Q: The target is a PilZ domain-containing protein from Desulfobulbales, possibly just one domain of it.

Target sequence: MEKRTHPRIPLKDLSVDASDGVGFFHGDVVDASRFGVCLTDFPKKLDVHVKKITVVINGRGKNFKMYVKPRWYSIDGLNTSIGAEIMNPSWDWTEFIMNFEPKSDNDVWDAAR

Starting minibinder sequence: SNAAVIAALKSFINDLQETGDLKGTWAKYRDLMLREIPGATDPETLSMARRFFRDEKALAEAQ

Modelled complex:
């Protein structure tokens, strides 16, 4: 996957329920971008080597169901953190993240033909 | 229509995520997005779609 330069936004008050296909685990969102998430506080039992994790992110009056592809993981004592790519992101997710991104001073529509 | 705008943007996002080819995906969907965005009647949808288009144009042209 070509690395994009979309900003990573620290996010609070978002929890996540994740499945590795075998178990169900609860954690939290650390940060996110339009195409990626950083998740934390999973127990070691979560299988970080699967190709796809199903996640449901809840908070701020929102609910997002998505599939994520793990790209890295870190184990810190009792907790697992995962950096993942979002597979097939929804427009709802994109809109949600864009509301937290720094806005440009130039918001005039310049149609390029 | 608002739905048509969202559908166009979603198609771009999904192809981009599947292929990882920003220039190619931009070339494929640029005209569709440019055609549909002015048809949005919801001001929030229109504003967000315009901002999305501008962002992806800048990224695609920088490669």
């Amino acid at each position: 996957m070509e690395k994009r330069t979309h900003p990573r936004i620290p996010l609070k008050d978002l929890s996540v329920d994740a499945s590795d296909g075998v178990g169900f685990f609860h954690g939290d969102v650390v940060d996110a971008s339009r195409f990626g998430v950083c998740l934390t506080d999973f127990p070691k039992k979560l299988d970080v080597h699967v190709k796809k994790i199903t996640v449901v992110i809840n908070g701020r009056g929102k609910n997002f169901k998505m599939y994520v592809k793990p790209r890295w993981y870190s184990i810190d004592g009792l907790n697992t953190s995962i950096g993942a790519e979002i597979m097939n992101p929804s427009w709802d997710w994109t809109e949600f993240i864009m509301n937290f991104e720094p806005k440009s001073d130039n918001d005039v529509w310049d149609a390029a033909r | 229509s608002n739905a048509a705008v969202i559908a166009a943007l979603k198609s771009f996002i999904n192809d981009l995520q599947e292929t990882g080819d920003l220039k190619g995906t931009w070339a494929k969907y640029r005209d569709l997005m440019l055609r549909e965005i002015p048809g949005a009647t919801d001001p929030e949808t229109l504003s967000m779609a315009r901002r999305f288009f501008r962002d992806e144009k800048a990224l695609a042209e920088a490669q």

A: All structures and changes in binding here come from a computer model's assessment of predicted interfaces, not from measurement.

Q: The first trial changes the binder's alanine 7 to glutamate in helix 1 and arginine 50 to lysine in helix 3. Neither has known contacts, since the starting design cannot be placed reliably on the target. What would you anticipate for binding?

A: A predicted improvement, making this the best design so far. Lys50 rests against the target's Trp109, while Glu7 finds no lasting partner. Lysine's carbon chain may suit the flat indole ring, but either substitution could be responsible.

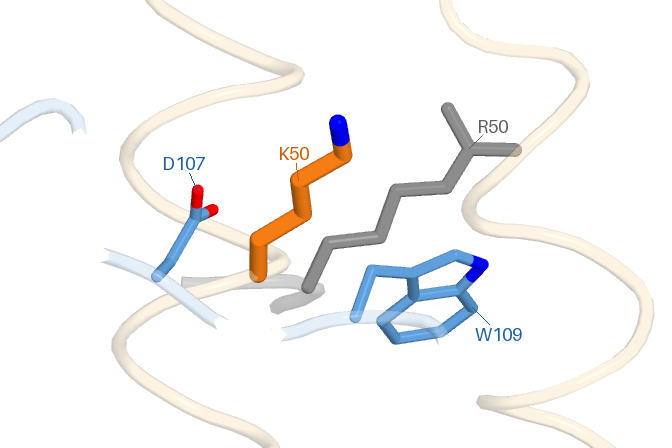
Arginine 50 to lysine near the target's Asp107 and Trp109, with the old side chain gray, the new one orange and target residues blue. The close-ups each come from a single predicted structure, whose polar contacts are dashed; the text follows the consensus of the predictions, so the two can differ.

Q: The binder's Phe52 lies against the target's Trp91, Thr94 and Met98. How does phenylalanine 52 to tyrosine affect recognition?

A: Predicted recognition is essentially the same, so it is not kept. Tyr52 holds Thr94 and Met98 but loses Trp91. Elsewhere, binder Ile13 gains target Thr94 and binder Leu34 gains target Arg113, while binder Gln17 leaves target Ser90. These shifts may cancel out.

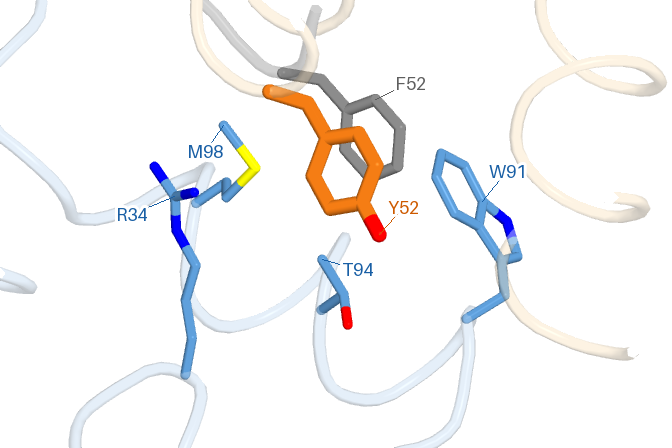
Phenylalanine 52 to tyrosine, with the target's Arg34, Trp91, Thr94 and Met98.

Q: The binder's Lys57 touches the target's Ala112. Does lysine 57 to tyrosine make a weaker binder?

A: Yes, far weaker in the prediction, and it is dropped. The binder no longer has a reliable placement. A rigid ring may fit poorly where a flexible, charged chain sat, though that contact hardly explains so large a loss.

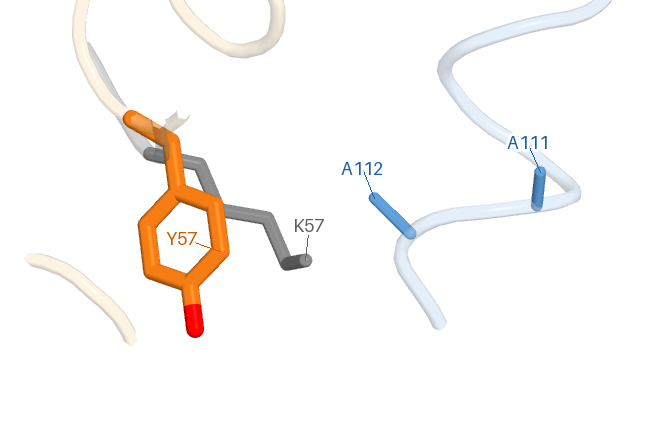
Lysine 57 to tyrosine, with the target's Ala111 and Ala112.

Q: The binder's Leu59 sits against the target's Arg4 and Phe35. What would you expect from leucine 59 to arginine?

A: A large predicted improvement, and it is carried forward. Arg59 keeps Phe35 and gives up Arg4, while binder Asp55 gains contact with target Arg34. Arginine can lie along an aromatic ring with its charged tip in water, which may suit this loop region better than leucine does.

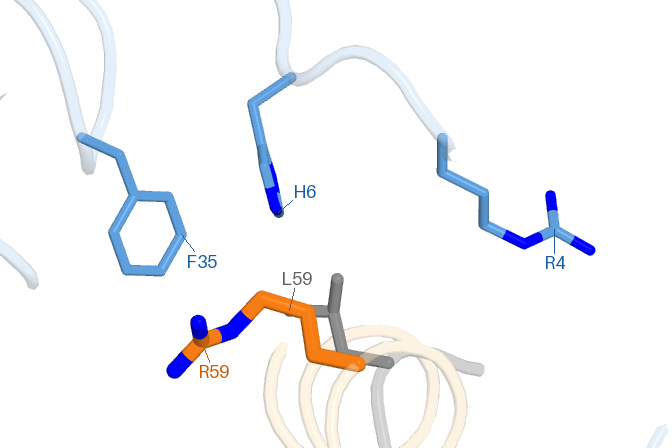
Leucine 59 to arginine, with the target's Arg4, His6 and Phe35.

Q: The binder's Ile37, in helix 2, touches the target's Trp109. Its Arg51 meets the target's Met98 and Lys103 and forms a salt bridge with Glu101, near the like-charged Arg34. How do isoleucine 37 to leucine and arginine 51 to lysine affect recognition?

A: Predicted recognition suffers, so neither stays. Leu37 loses steady contact with Trp109. Lys51 loses Lys103 but keeps Met98 and the salt bridge, remains near Arg34, and hydrogen-bonds to the target's Pro102 backbone. Poorer cover of Trp109 or the loss of arginine's broad tip could be the cause.

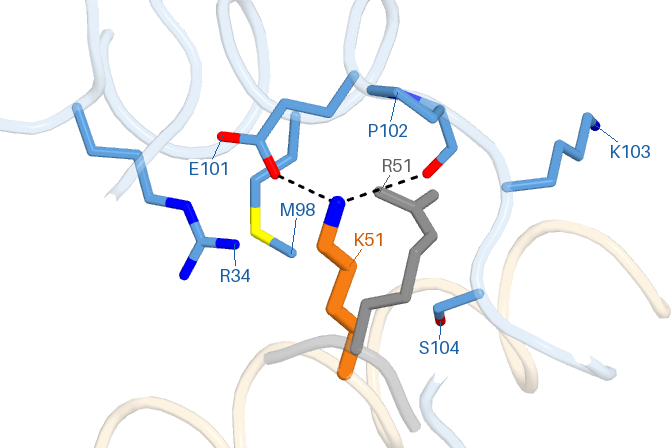
Arginine 51 to lysine, with the target's Arg34, Met98 and Glu101 through Ser104.

Q: The binder's Lys50 leans on the target's Trp109, and its Arg51 pairs with target Glu101. Do lysine 50 to isoleucine and arginine 51 to valine weaken binding?

A: Yes, the computed binding is much weaker, with no dependable pose, and both are discarded. Short, branched side chains cannot form a salt bridge and favor helices less. Either effect might matter, and the two positions cannot be separated here.

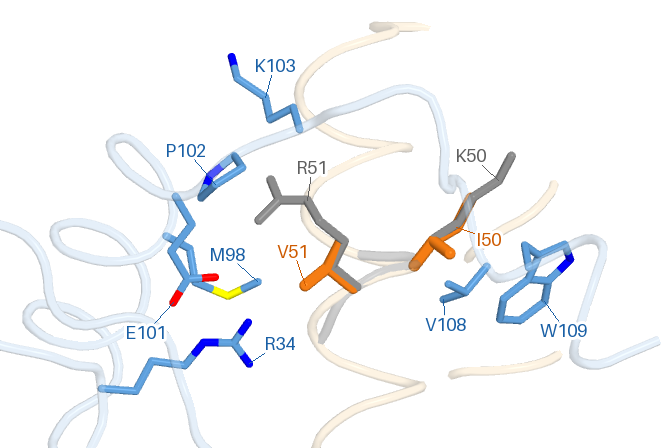
Lysine 50 to isoleucine and arginine 51 to valine, overlaid on the earlier pose, with target residues including Met98, Glu101 and Trp109.

Q: The binder's Ile6 contacts the target's Trp91. What do you anticipate from isoleucine 6 to tryptophan?

A: A predicted decline, so Ile6 stays. Trp6 still touches Trp91, but binder Met48 leaves that ring and gains target Asn99, and binder Arg51 gains a hydrogen bond to the target's Met98 backbone. The extra bulk may disturb the fit around Trp91.

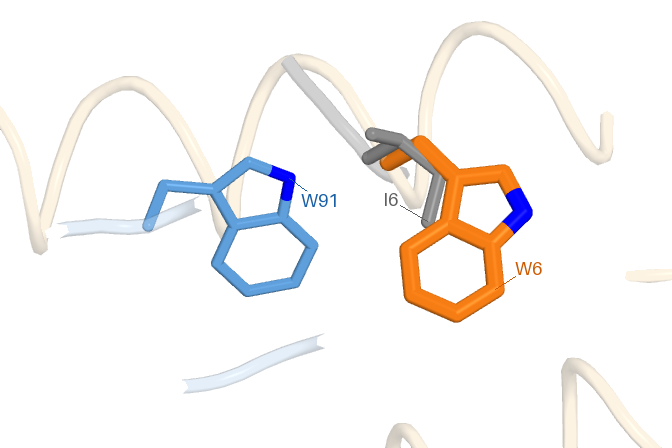
Isoleucine 6 to tryptophan, with the target's Trp91.

Q: At that same contact with the target's Trp91, how does isoleucine 6 to valine affect recognition?

A: Modelled recognition suffers badly, with no trustworthy placement, and Ile6 again stays. Valine is only one carbon smaller, so the size of the loss is hard to explain. With tryptophan also worse, the position seems to need a close match in size.

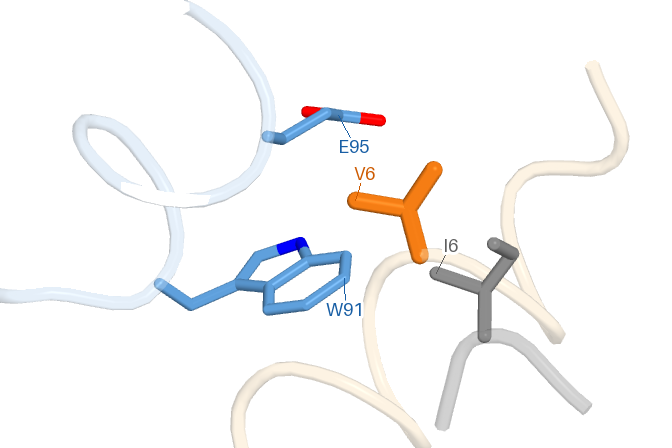
Isoleucine 6 to valine, overlaid on the earlier pose, with the target's Trp91 and Glu95.

Q: The binder's Leu16 grazes the target's Asn88, its Phe53 meets target Trp109, and its Ala62 has no lasting contact. Do leucine 16 to tyrosine, phenylalanine 53 to tyrosine and alanine 62 to valine make a weaker binder?

A: Yes, far weaker by prediction, and the set is dropped. The pose becomes uncertain, so there are no new contacts to read and no single substitution can be blamed.

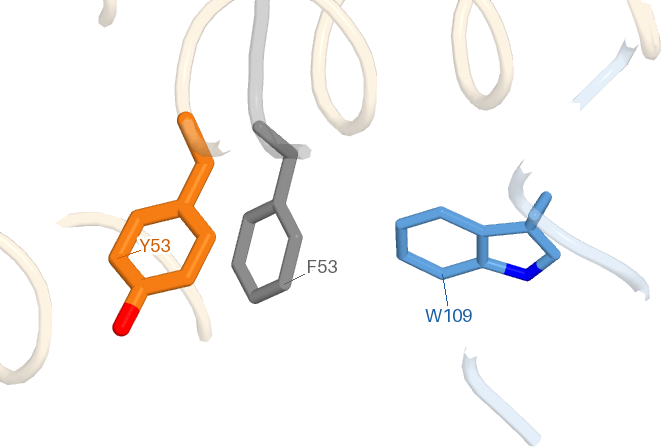
Phenylalanine 53 to tyrosine, overlaid on the earlier pose, with the target's Trp109.

Q: The binder's Leu9 touches the target's Trp91, its Met33 has no regular partner, and its Phe53 still meets target Trp109. What would you expect from leucine 9 to methionine, methionine 33 to leucine and phenylalanine 53 to tyrosine?

A: A predicted improvement, and all three enter the best design so far. Met9 keeps Trp91, Tyr53 keeps Trp109, and Leu33 stays off the target. Binder Arg51 gains a hydrogen bond to the target's Met98 backbone, while binder Phe52 loses Trp91. Flexible methionine may settle better against the ring, but the credit cannot be assigned. Tyr53 is tolerated here, suggesting that the previous trial's loss involved Tyr16 or Val62.

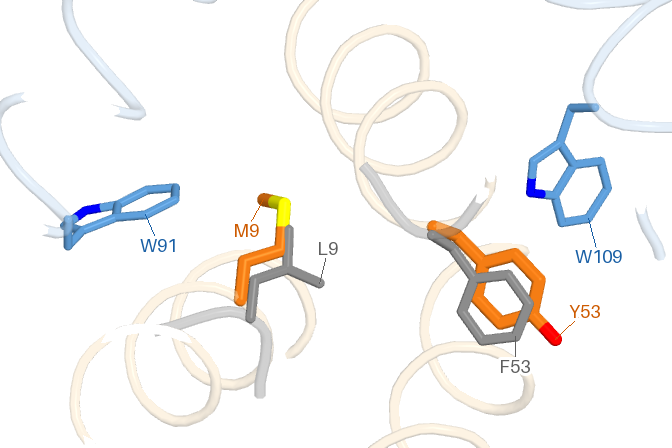
Leucine 9 to methionine and phenylalanine 53 to tyrosine, with the target's Trp91 and Trp109.

Q: The binder's Lys10 lies along the target's Trp91, and its Glu56 just brushes target Phe35. How do lysine 10 to arginine and glutamate 56 to tyrosine affect recognition?

A: Predicted recognition suffers greatly, leaving no reliable pose, and neither is kept. Both side chains are bulkier and might crowd the interface, but which matters is unclear.

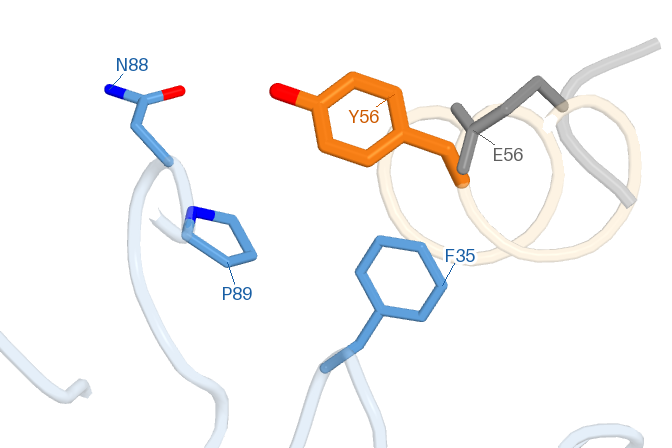
Glutamate 56 to tyrosine, overlaid on the earlier pose, with the target's Phe35, Asn88 and Pro89.

Q: The binder's Pro38 and Ala60 have no steady hold on the target. Do proline 38 to alanine and alanine 60 to valine weaken binding?

A: Not weaker, just equivalent in the model, so neither is adopted. The new residues also stay clear of the target, which probably explains it.

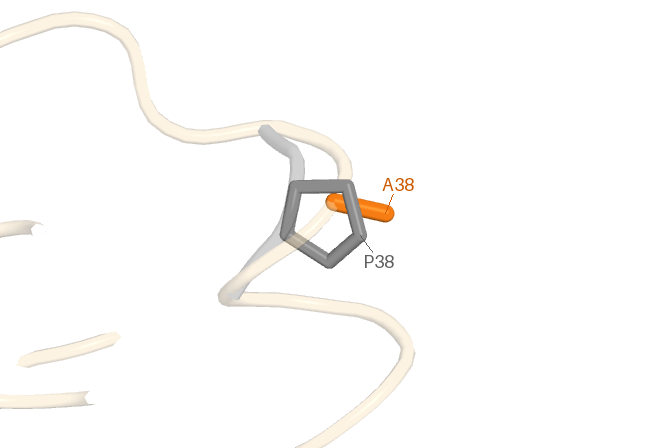
Proline 38 to alanine, with no target residue close enough to draw.

Q: The binder's Arg51, near the target's Arg34, now touches target Met98, hydrogen-bonds to its backbone and pairs with Glu101. What would you anticipate from arginine 51 to phenylalanine?

A: A large predicted decline, so Arg51 stays. Phe51 instead meets the target's Lys103 and Val108. Binder Glu44 loses its salt bridge to Lys103, and binder Gln17 and Phe52 lose target Pro89 and Thr94, respectively. The ring can supply neither of arginine's polar bonds, which seem to outweigh any repulsion from Arg34.

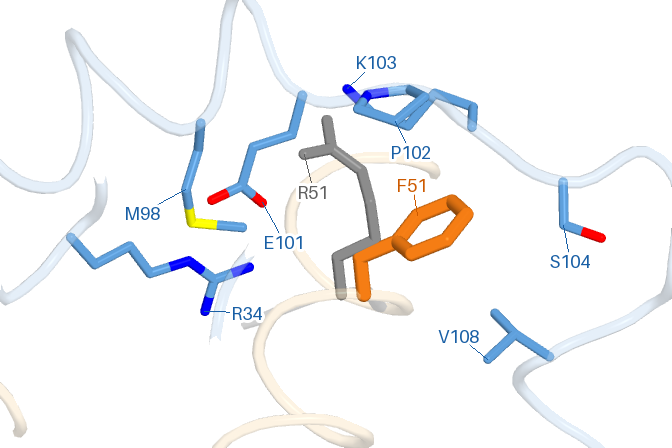
Arginine 51 to phenylalanine, with target residues including Met98, Glu101, Lys103 and Val108.

Q: The binder's Pro38 sits away from the target. How does proline 38 to alanine alone affect recognition?

A: Predicted recognition looks essentially the same, and proline stays. Ala38 makes no lasting contact either, and proline's backbone constraint appears unimportant here.

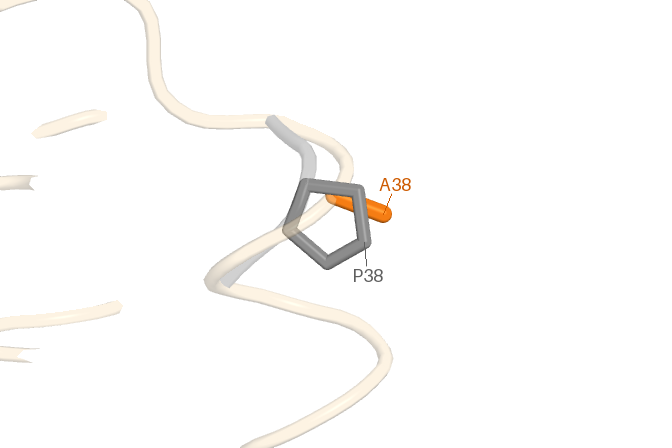
Proline 38 to alanine, with no target residue within drawing range.

Q: The binder's Phe12 and Arg30 lack consistent target contacts. Do phenylalanine 12 to tyrosine and arginine 30 to lysine make a weaker binder?

A: No, the expected binding is equivalent, and neither is kept. Both remain off the interface and preserve their aromatic or positive character, so the target probably meets the same surface.

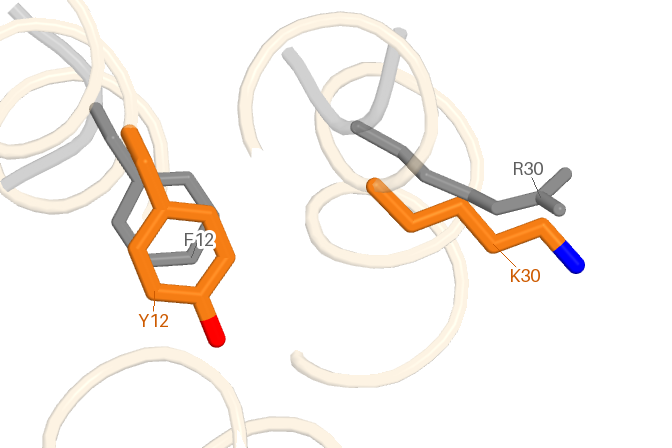
Phenylalanine 12 to tyrosine and arginine 30 to lysine, with no target residue near enough to show.

Q: What would you expect from combining phenylalanine 12 to tyrosine with proline 38 to alanine, both at binder positions without steady contacts?

A: Essentially no predicted change, so the best design so far stands. Neither new residue engages the target. Binder Phe52 regains target Trp91, apparently to little effect.

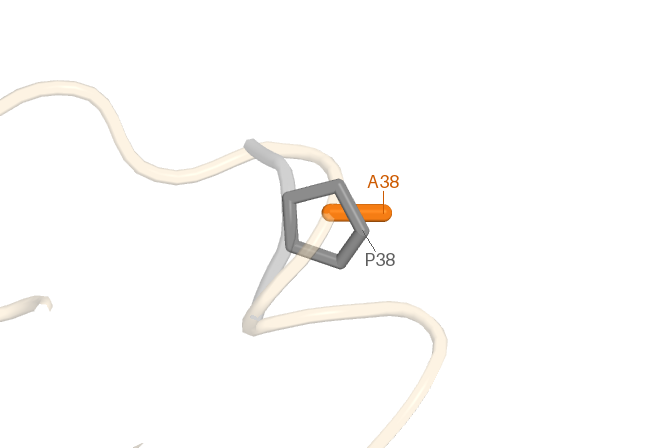
Proline 38 to alanine, with no target residue nearby to draw.

Q: The binder's Arg30 has no regular target partner. How does arginine 30 to lysine alone affect recognition?

A: Computed recognition is about the same, and it is not adopted. Lys30 likewise stays off the target, so either positive side chain seems to serve.

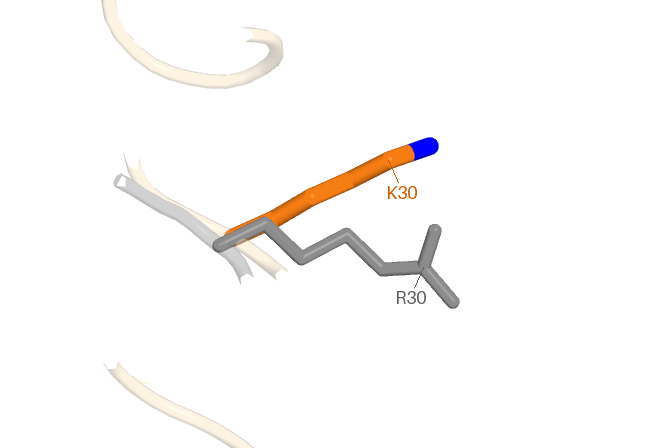
Arginine 30 to lysine, with no target residue close enough to show.

Q: Which design is best overall?

A: The one from the tenth trial, carrying Glu7, Met9, Leu33, Lys50, Tyr53 and Arg59. It has a confidently modelled interface and is predicted to bind far better than the start.

Final sequence: SNAAVIEAMKSFINDLQETGDLKGTWAKYRDLLLREIPGATDPETLSMAKRFYRDEKARAEAQ

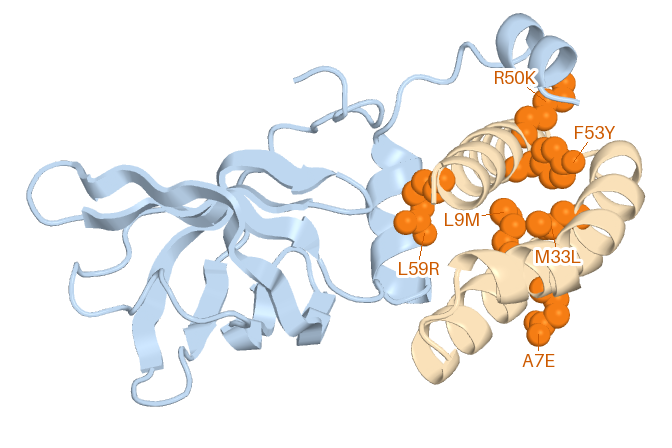
The whole final complex, with the target pale blue, the binder pale orange and side chains that differ from the start as orange spheres.

Q: What does this target want from a binder?

A: The predictions favor covering two target tryptophans with nonpolar groups, including the carbon chains of lysines. Trp91 takes the binder's Met9, Lys10 and Ile13, while Trp109 takes its Leu34, Ile37, Lys50 and Tyr53. The binder's Met48 and Phe52 add nonpolar cover on target Met98, with Phe52 also on Thr94.

Polar side chains complete the modelled interface. Binder Arg51 pairs with target Glu101 and bonds to the Met98 backbone, binder Glu44 and Asp55 pair with target Lys103 and Arg34, and binder Gln17 bonds to the target's Asn88 backbone. Arginine at binder position 59, against the target's His6 and Phe35, gives the clearest predicted gain from a single substitution.

The predictions argue against replacing the binder's Arg51, especially with a nonpolar residue, against enlarging or shrinking Ile6, and against tyrosine at 57. Tyrosines at 16 and 56 are suspect, though tried only alongside other substitutions. The changes tried at 12, 30, 38 and 60, away from the interface, offer no predicted gain.